# Reading a nanobody interface on a cannabis fatty acyl-CoA reductase

The target is a fatty acyl-CoA reductase from Cannabis sativa, shown here as a sequence that may be one domain of it. Enzymes of this family turn fatty acyl-CoAs into fatty alcohols. The binder is a nanobody.

Target sequence: MELGDLVEYLENKTILITGGAGFVAKMFVEKILRTQPNVKKLYVLLRPSQCNSPPQRFQTQVMEKELFRLLRAKWGKEFDSFIWERVEAVGGDISDENLGIKDAILRDHMFKHIDFIVNCAATTDFFERYNYNKLLLYYLRIIIYIYIY

Starting nanobody: QVQLQESGGGLVQAGGSLRLSCAASGRTSSLYAMGWFRQAPGKEREFVATIVLSGGNTYYTDSVKGRFTISRDNAKNTVYLQMNSLKPDDTAVYYCAALPYSGSSLDYPDRYLYWGQGTQVTVSS

Predicted structure:
Amino acid sequence: MELGDLVEYLENKTILITGGAGFVAKMFVEKILRTQPNVKKLYVLLRPSQCNSPPQRFQTQVMEKELFRLLRAKWGKEFDSFIWERVEAVGGDISDENLGIKDAILRDHMFKHIDFIVNCAATTDFFERYNYNKLLLYYLRIIIYIYIY
Amino acid sequence: QVQLQESGGGLVQAGGSLRLSCAASGRTSSLYAMGWFRQAPGKEREFVATIVLSGGNTYYTDSVKGRFTISRDNAKNTVYLQMNSLKPDDTAVYYCAALPYSGSSLDYPDRYLYWGQGTQVTVSS
């Protein structure tokens, strides 16, 4: 499978991205949105805060950052709607049971429809609890990382 | 950027009525839904009602169904909460909130991006 084929592979896919507003997670979100605008949905897992909702954190810590300048230039006044049509910021914590997602209806819907999980968090506990194919997740991380760089 | 401004709160006797207004300004064309949450002292913020702006669908928490009505004025980007048959348990700070994307649970405050400063509603016996 050539790299170009992998990039097109994300069309109409639903992806869960852990690591919230971390540098690697921001790079994944930006790259996917810029090169794969036909992705169906990006769920971004962000730790809850009493001061800011997950979408408020995503707006200030991700959308407003310099990394997104190319997307802002491309979409202009449509930038916010382009992002919010494709991104849902979800409150949770990768170290908690069920990813710390309190909304059971949302959680069940997400897990039923997610095609890929991109783990950008520093912890390995997620892999141990959810029994994911370790080689596949590692492989996808390497491929996406190489494509971004 | 969207700013929300509530008005219409106050003191009312039990059984009375109040109408809350929430005016939205800024880039309001990107909004999907607007609604109301409330917070009593020492309690968590709870869902009251939400309206989907494109279709007009409304959603209510069970304790206000039949007593509260959410509506909107399309021309003025304003959402109203008509509160009838008020009870002391309705006493709280009422917050307007707005959500820019579809597919979310509308009764969870964690989904809402924009929030007003709140307006106090006090229902006396």

Every structure and every change in binding described here is a model's prediction; nothing was measured. Residues are numbered sequentially along each chain, not by an antibody scheme.

The site on the target mixes several surfaces. Pro54, Pro55 and Trp84 offer flat, greasy contact. Ile105, Leu106 and His109 form a second, mostly greasy patch. Acidic residues, including Glu78, Asp80, Glu85 and Glu88, lie among them, with Lys41 and Lys77 adding positive charge. The nanobody meets this site mainly with its long CDR3, helped by Arg27 in CDR1. The starting design is the first "current lead", and each variant is compared with the lead of its moment.

## D110L

What happens when Asp110, a CDR3 residue of the binder resting against the target's Pro54, becomes leucine? The modelled interface deteriorates, and the starting design remains the lead. The mutation trades a charge for a greasy side chain beside a proline, which sounds reasonable. But the model finds no placement for Leu110 that can be trusted, so the contacts leave the result unexplained.

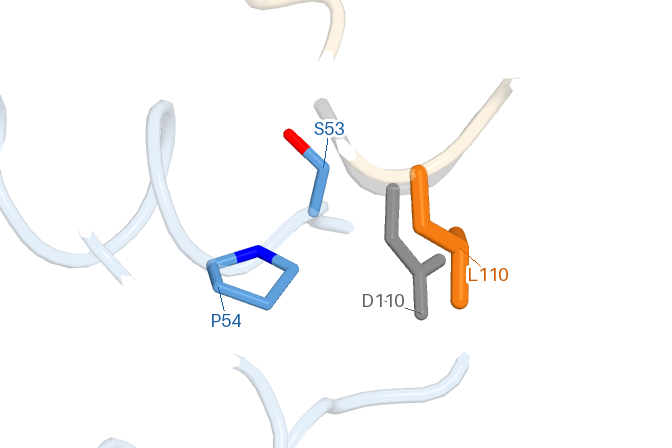
Close-up of D110L near the target's Ser53 and Pro54, with the old side chain gray, the new one orange and the target's residues blue. In every panel, a dashed line is a polar contact in that particular model; the text counts only contacts that most of the models share.

## S104P

Could proline serve better than serine at CDR3 position 104? It does, by a wide margin in silico, and this variant becomes the current lead. Ser104 only grazes the target's Glu88, whereas Pro104 lies against Ile105, Leu106 and His109. A likely reason is that a nonpolar side chain suits this greasy patch better than a small polar one. Elsewhere, the binder's Gln1 gains a hydrogen bond to Asp80, while Tyr108 loses its contact with Lys102.

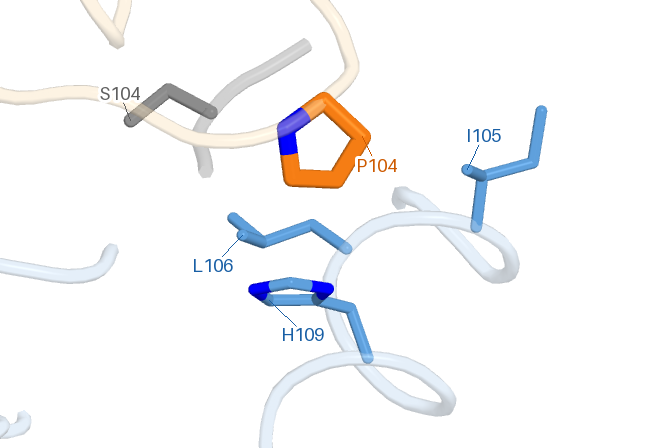
Close-up of S104P with the target's Ile105, Leu106 and His109, the old binder laid onto the new pose.

## S105M

Next door, Ser105 hydrogen-bonds to the target's Asp103; would methionine do more there? The variant falls far behind the lead in silico and is dropped. Met105 has no reliable modelled position, so its new contacts can't be read. Methionine is bulkier than serine and can't replace the hydroxyl's hydrogen bond, which may be why the swap is costly.

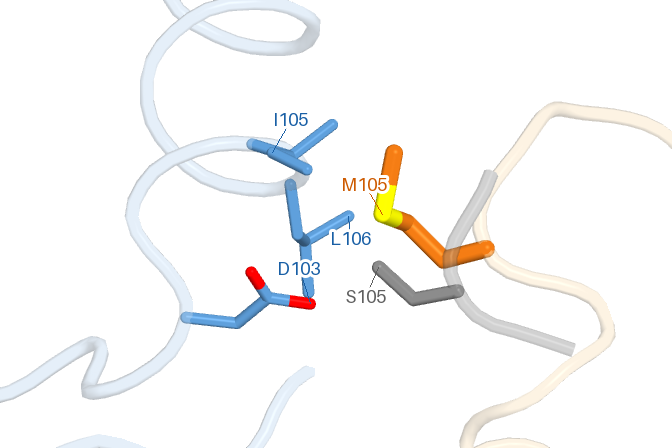
Close-up of S105M with the target's Asp103, Ile105 and Leu106.

## S30Y

In CDR1, what does tyrosine do in place of Ser30? The modelled interface improves greatly, and the variant is the new lead. Ser30 makes only slight contact with the target's Ser81; Tyr30 covers Asp80, Ser81 and Trp84. The gain probably comes from a large aromatic ring filling space that serine leaves open. The binder's Tyr101 also picks up a hydrogen bond to the backbone of Ala89, although Gln1 gives up its bond to Asp80.

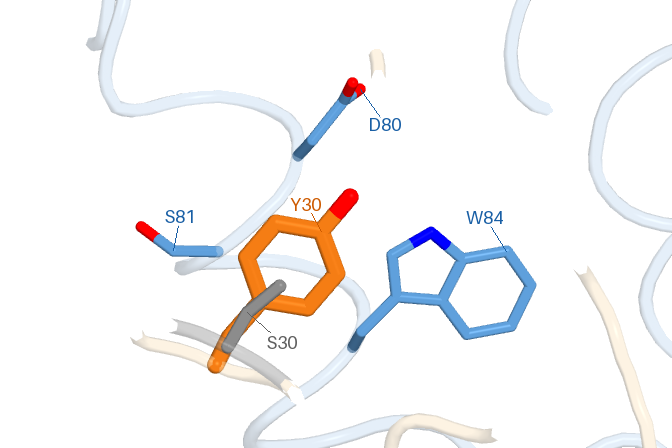
Close-up of S30Y with the target's Asp80, Ser81 and Trp84.

## Y30K

With so many acids nearby, might lysine beat tyrosine at position 30? The variant underperforms the current lead, which stays in place. Lys30 does form a salt bridge with the target's Glu85, but the contacts with Asp80, Ser81 and Trp84 go. So do Arg27's salt bridge with Glu78 and Tyr101's hydrogen bond to Ala89. One new charge pair apparently doesn't repay the lost aromatic surface.

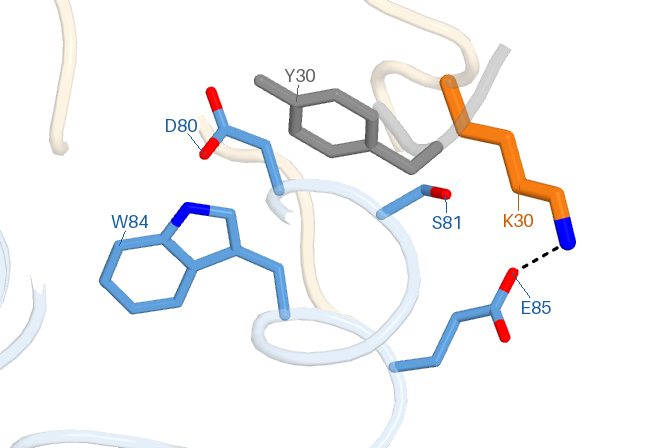
Close-up of Y30K with the target's Asp80, Ser81, Trp84 and Glu85.

## S105N

If position 105 needs a polar group, will asparagine do? In silico it is far worse than serine, and the lead is unchanged. Asn105 keeps the hydrogen bond to the target's Asp103 and even adds packing against it. The losses are elsewhere: Arg27's salt bridge with Glu78, Arg111's contact with Leu106, and Leu113's backbone hydrogen bond to Gln56. Perhaps the extra size, rather than the polarity, is the problem.

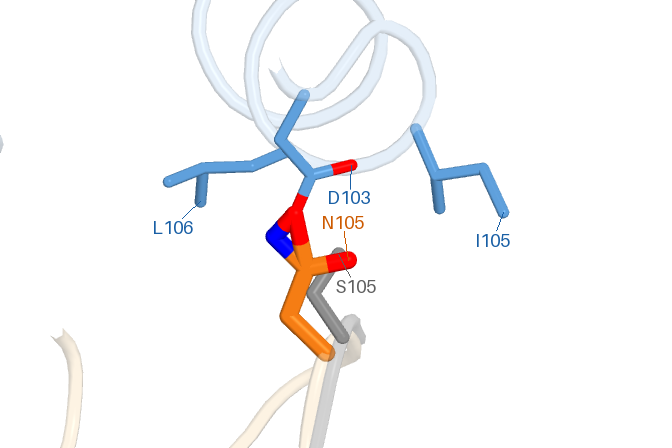
Close-up of S105N with the target's Asp103, Ile105 and Leu106.

## L99S and Y101H

What do two CDR3 mutations do together, Leu99 to serine and Tyr101 to histidine? The pair outperforms the lead and replaces it. Position 99 has no steady contact with the target before or after. His101 keeps everything Tyr101 had: packing on Pro55, Trp84 and Glu88, and a hydrogen bond to the backbone of Ala89. The visible gain is at a neighbor, where Ser102 now hydrogen-bonds to Lys41. Nothing here separates the two mutations, so neither can claim the improvement.

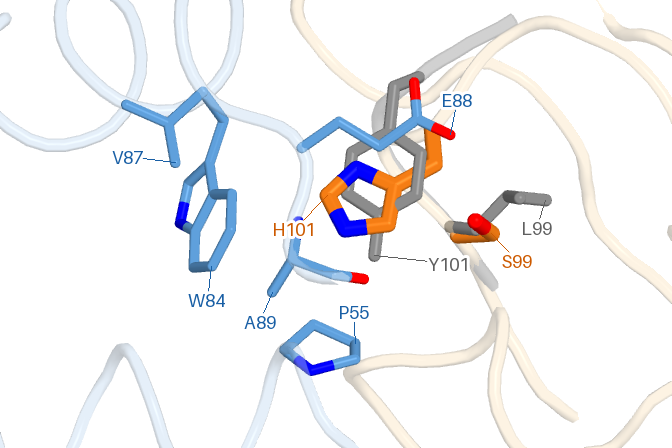
Close-up of Y101H and L99S with the target's Pro55, Trp84, Val87, Glu88 and Ala89.

## P104Q

Does position 104 need proline, or would the longer, polar glutamine reach as well? The modelled interface deteriorates, and proline is kept. Gln104 still touches the target's Ile105 but no longer Leu106 or His109, and Ser102 loses its bond to Lys41. Arg111 gains packing on Glu88, which evidently isn't enough. As with the original serine, a polar side chain seems a poor match for this patch.

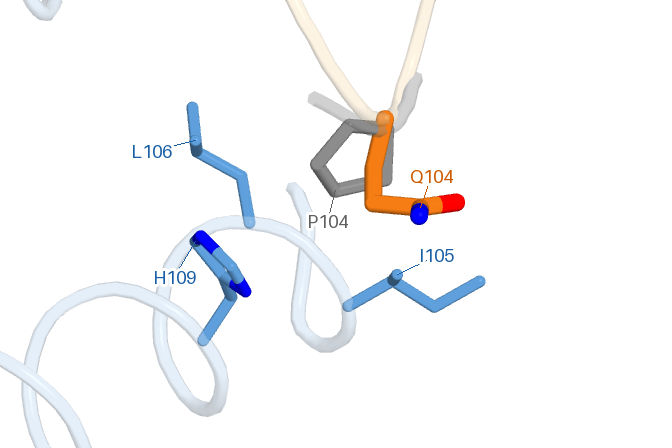
Close-up of P104Q with the target's Ile105, Leu106 and His109.

## L113F

Leu113, late in CDR3, nestles against the target's Pro55, Gln56, Gln59 and Trp84; could phenylalanine fill that spot better? It proves far worse in silico, so the lead stands. The model can't place Phe113 with confidence, which hides the details. The ring may simply be too bulky for a space that leucine already fits.

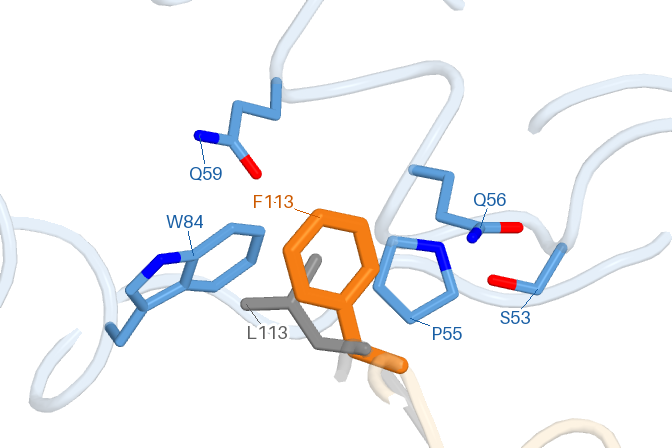
Close-up of L113F with the target's Ser53, Pro55, Gln56, Gln59 and Trp84.

## G103N and Y112K

Can CDR3 take asparagine at Gly103 and lysine at Tyr112 at once? The double variant drops far below the lead and is set aside. Gly103 hardly meets the target's His109, while Tyr112 contributes a hydrogen bond from its backbone to Ser53. Neither new residue has a dependable modelled position. The contacts can't say why the pair fails, or which mutation matters more.

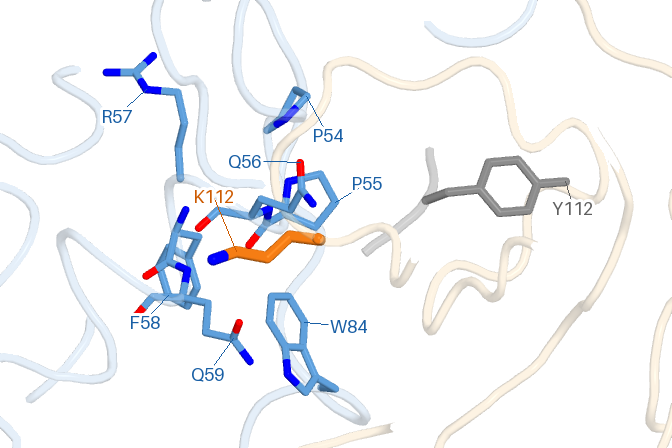
Close-up of Y112K with target residues from Pro54 to Gln59 and Trp84, the variant laid onto the earlier design's pose.

## R111Y

Arg111 pairs with the target's Glu88 and also lies along Leu106; is tyrosine a fair exchange? The predicted loss is large, and arginine stays. Tyr111 keeps the contact with Leu106 but not the salt bridge, and Ser102's bond to Lys41 disappears too. The likeliest cause is the missing positive charge opposite an acid.

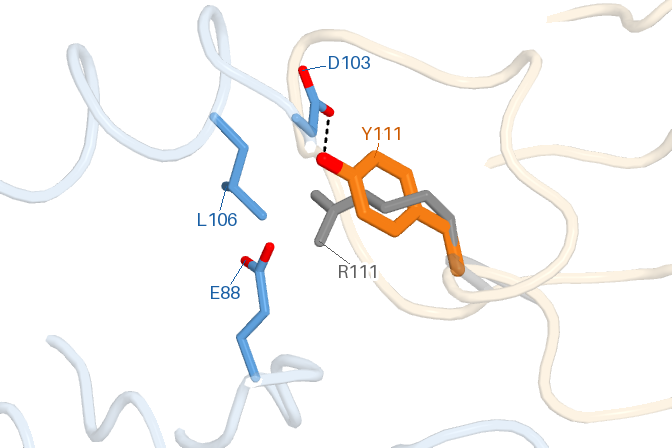
Close-up of R111Y with the target's Glu88, Asp103 and Leu106.

## H101W

Would a bigger aromatic ring than His101 grip the target harder? Tryptophan is much worse in silico, and the lead is retained. Trp101 actually touches more, adding Val87 to Pro55, Trp84 and Glu88, and its hydrogen bond moves from the backbone of Ala89 to that of Val87. Meanwhile Ser102 lets go of Lys41, and Arg27 no longer packs on Lys77. Its bulk may gain local contact at the neighbors' expense.

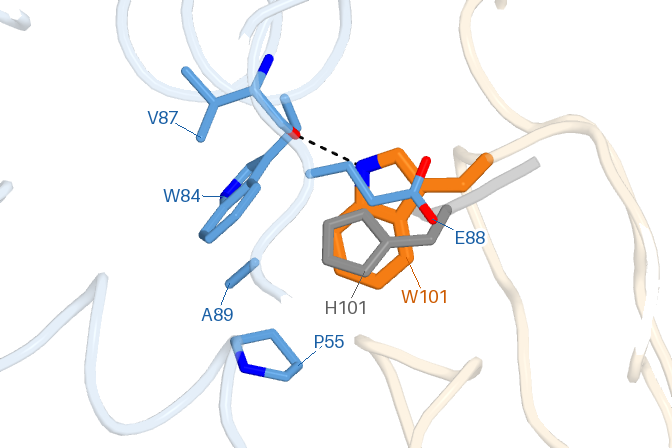
Close-up of H101W with the target's Pro55, Trp84, Val87, Glu88 and Ala89.

## L113I

Isoleucine has the same atoms as leucine in a different branching; does that matter at position 113? The variant ranks below the lead, which holds. Yet Ile113 shows the same contacts: Pro55, Gln56, Gln59 and Trp84, plus the backbone hydrogen bond to Gln56. The contact list therefore can't explain the drop, though the altered shape may fit less well.

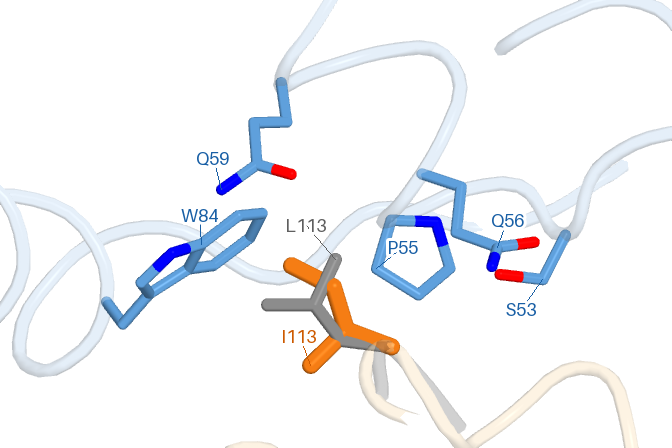
Close-up of L113I with the target's Ser53, Pro55, Gln56, Gln59 and Trp84.

## H101Q

Can glutamine, polar but not aromatic, stand in for His101? It underperforms, so histidine remains. Gln101 preserves the packing on Pro55, Trp84 and Glu88 and the hydrogen bond to Ala89's backbone. Arg111 also gains packing on Glu88, but Ser102's bond to Lys41 is lost. Losing the ring may hurt, though the tryptophan variant shows that a ring alone isn't sufficient.

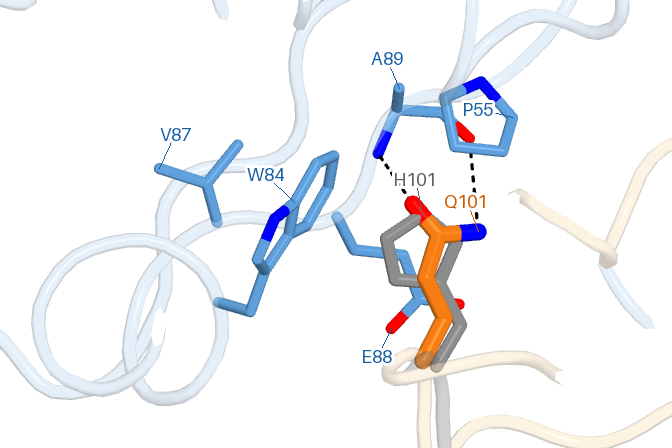
Close-up of H101Q with the target's Pro55, Trp84, Val87, Glu88 and Ala89.

## R27S and S105W

What if Arg27 becomes serine while Ser105 becomes tryptophan? Together they make the modelled interface far worse, and the lead survives. Ser27 keeps only a faint touch on the target's Lys77, without the salt bridge to Glu78. Trp105 spreads over Asp103, Ile105, Leu106 and His109, but Pro104 loses His109, Arg111 loses Leu106 and Ser102 loses Lys41. Lost charge and added bulk could both contribute; the pair can't tell them apart.

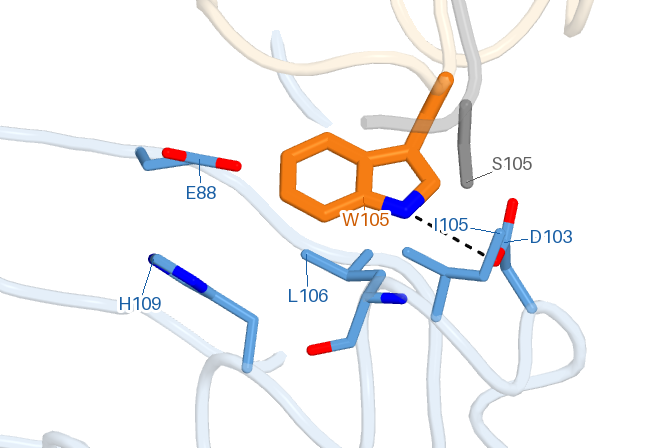
Close-up of S105W with the target's Glu88, Asp103, Ile105, Leu106 and His109.

## The final design

The best design overall is the lead that carries S104P, S30Y, L99S and Y101H. It is predicted to bind far better than the starting nanobody, through an interface modelled with confidence.

Final nanobody: QVQLQESGGGLVQAGGSLRLSCAASGRTSYLYAMGWFRQAPGKEREFVATIVLSGGNTYYTDSVKGRFTISRDNAKNTVYLQMNSLKPDDTAVYYCAASPHSGPSLDYPDRYLYWGQGTQVTVSS

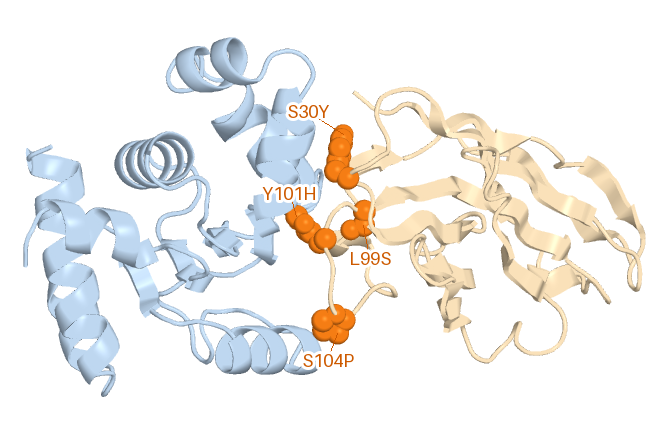
The whole final complex, target pale blue and binder pale orange, with side chains that differ from the start as orange spheres.

## What this target wants from a binder

The predictions favor a broad aromatic side chain at position 30, lying over Asp80, Ser81 and Trp84; both serine and lysine do worse there. At 104 they favor compact, nonpolar proline against Ile105, Leu106 and His109, over serine or glutamine.

Position 105 is best left as serine, small and bonded to Asp103. Methionine and asparagine both fail there, and tryptophan fails alongside R27S. Leucine is preferred at 113, over both phenylalanine and isoleucine. Arginine at 111 answers Glu88 with a positive charge that tyrosine lacks.

At 101, histidine beats glutamine and tryptophan, but its advantage over tyrosine is unproven because L99S came with it. Arg27 looks useful for its links to Lys77 and Glu78, though it was changed only alongside Ser105. Asp110 is better kept than turned into leucine, for reasons the contacts don't show.

What to avoid, then, is polarity against the greasy patch, bulk where CDR3 already fits closely, and giving up a charge that faces an acid. A new contact is no guarantee: several variants gain one and still rank lower.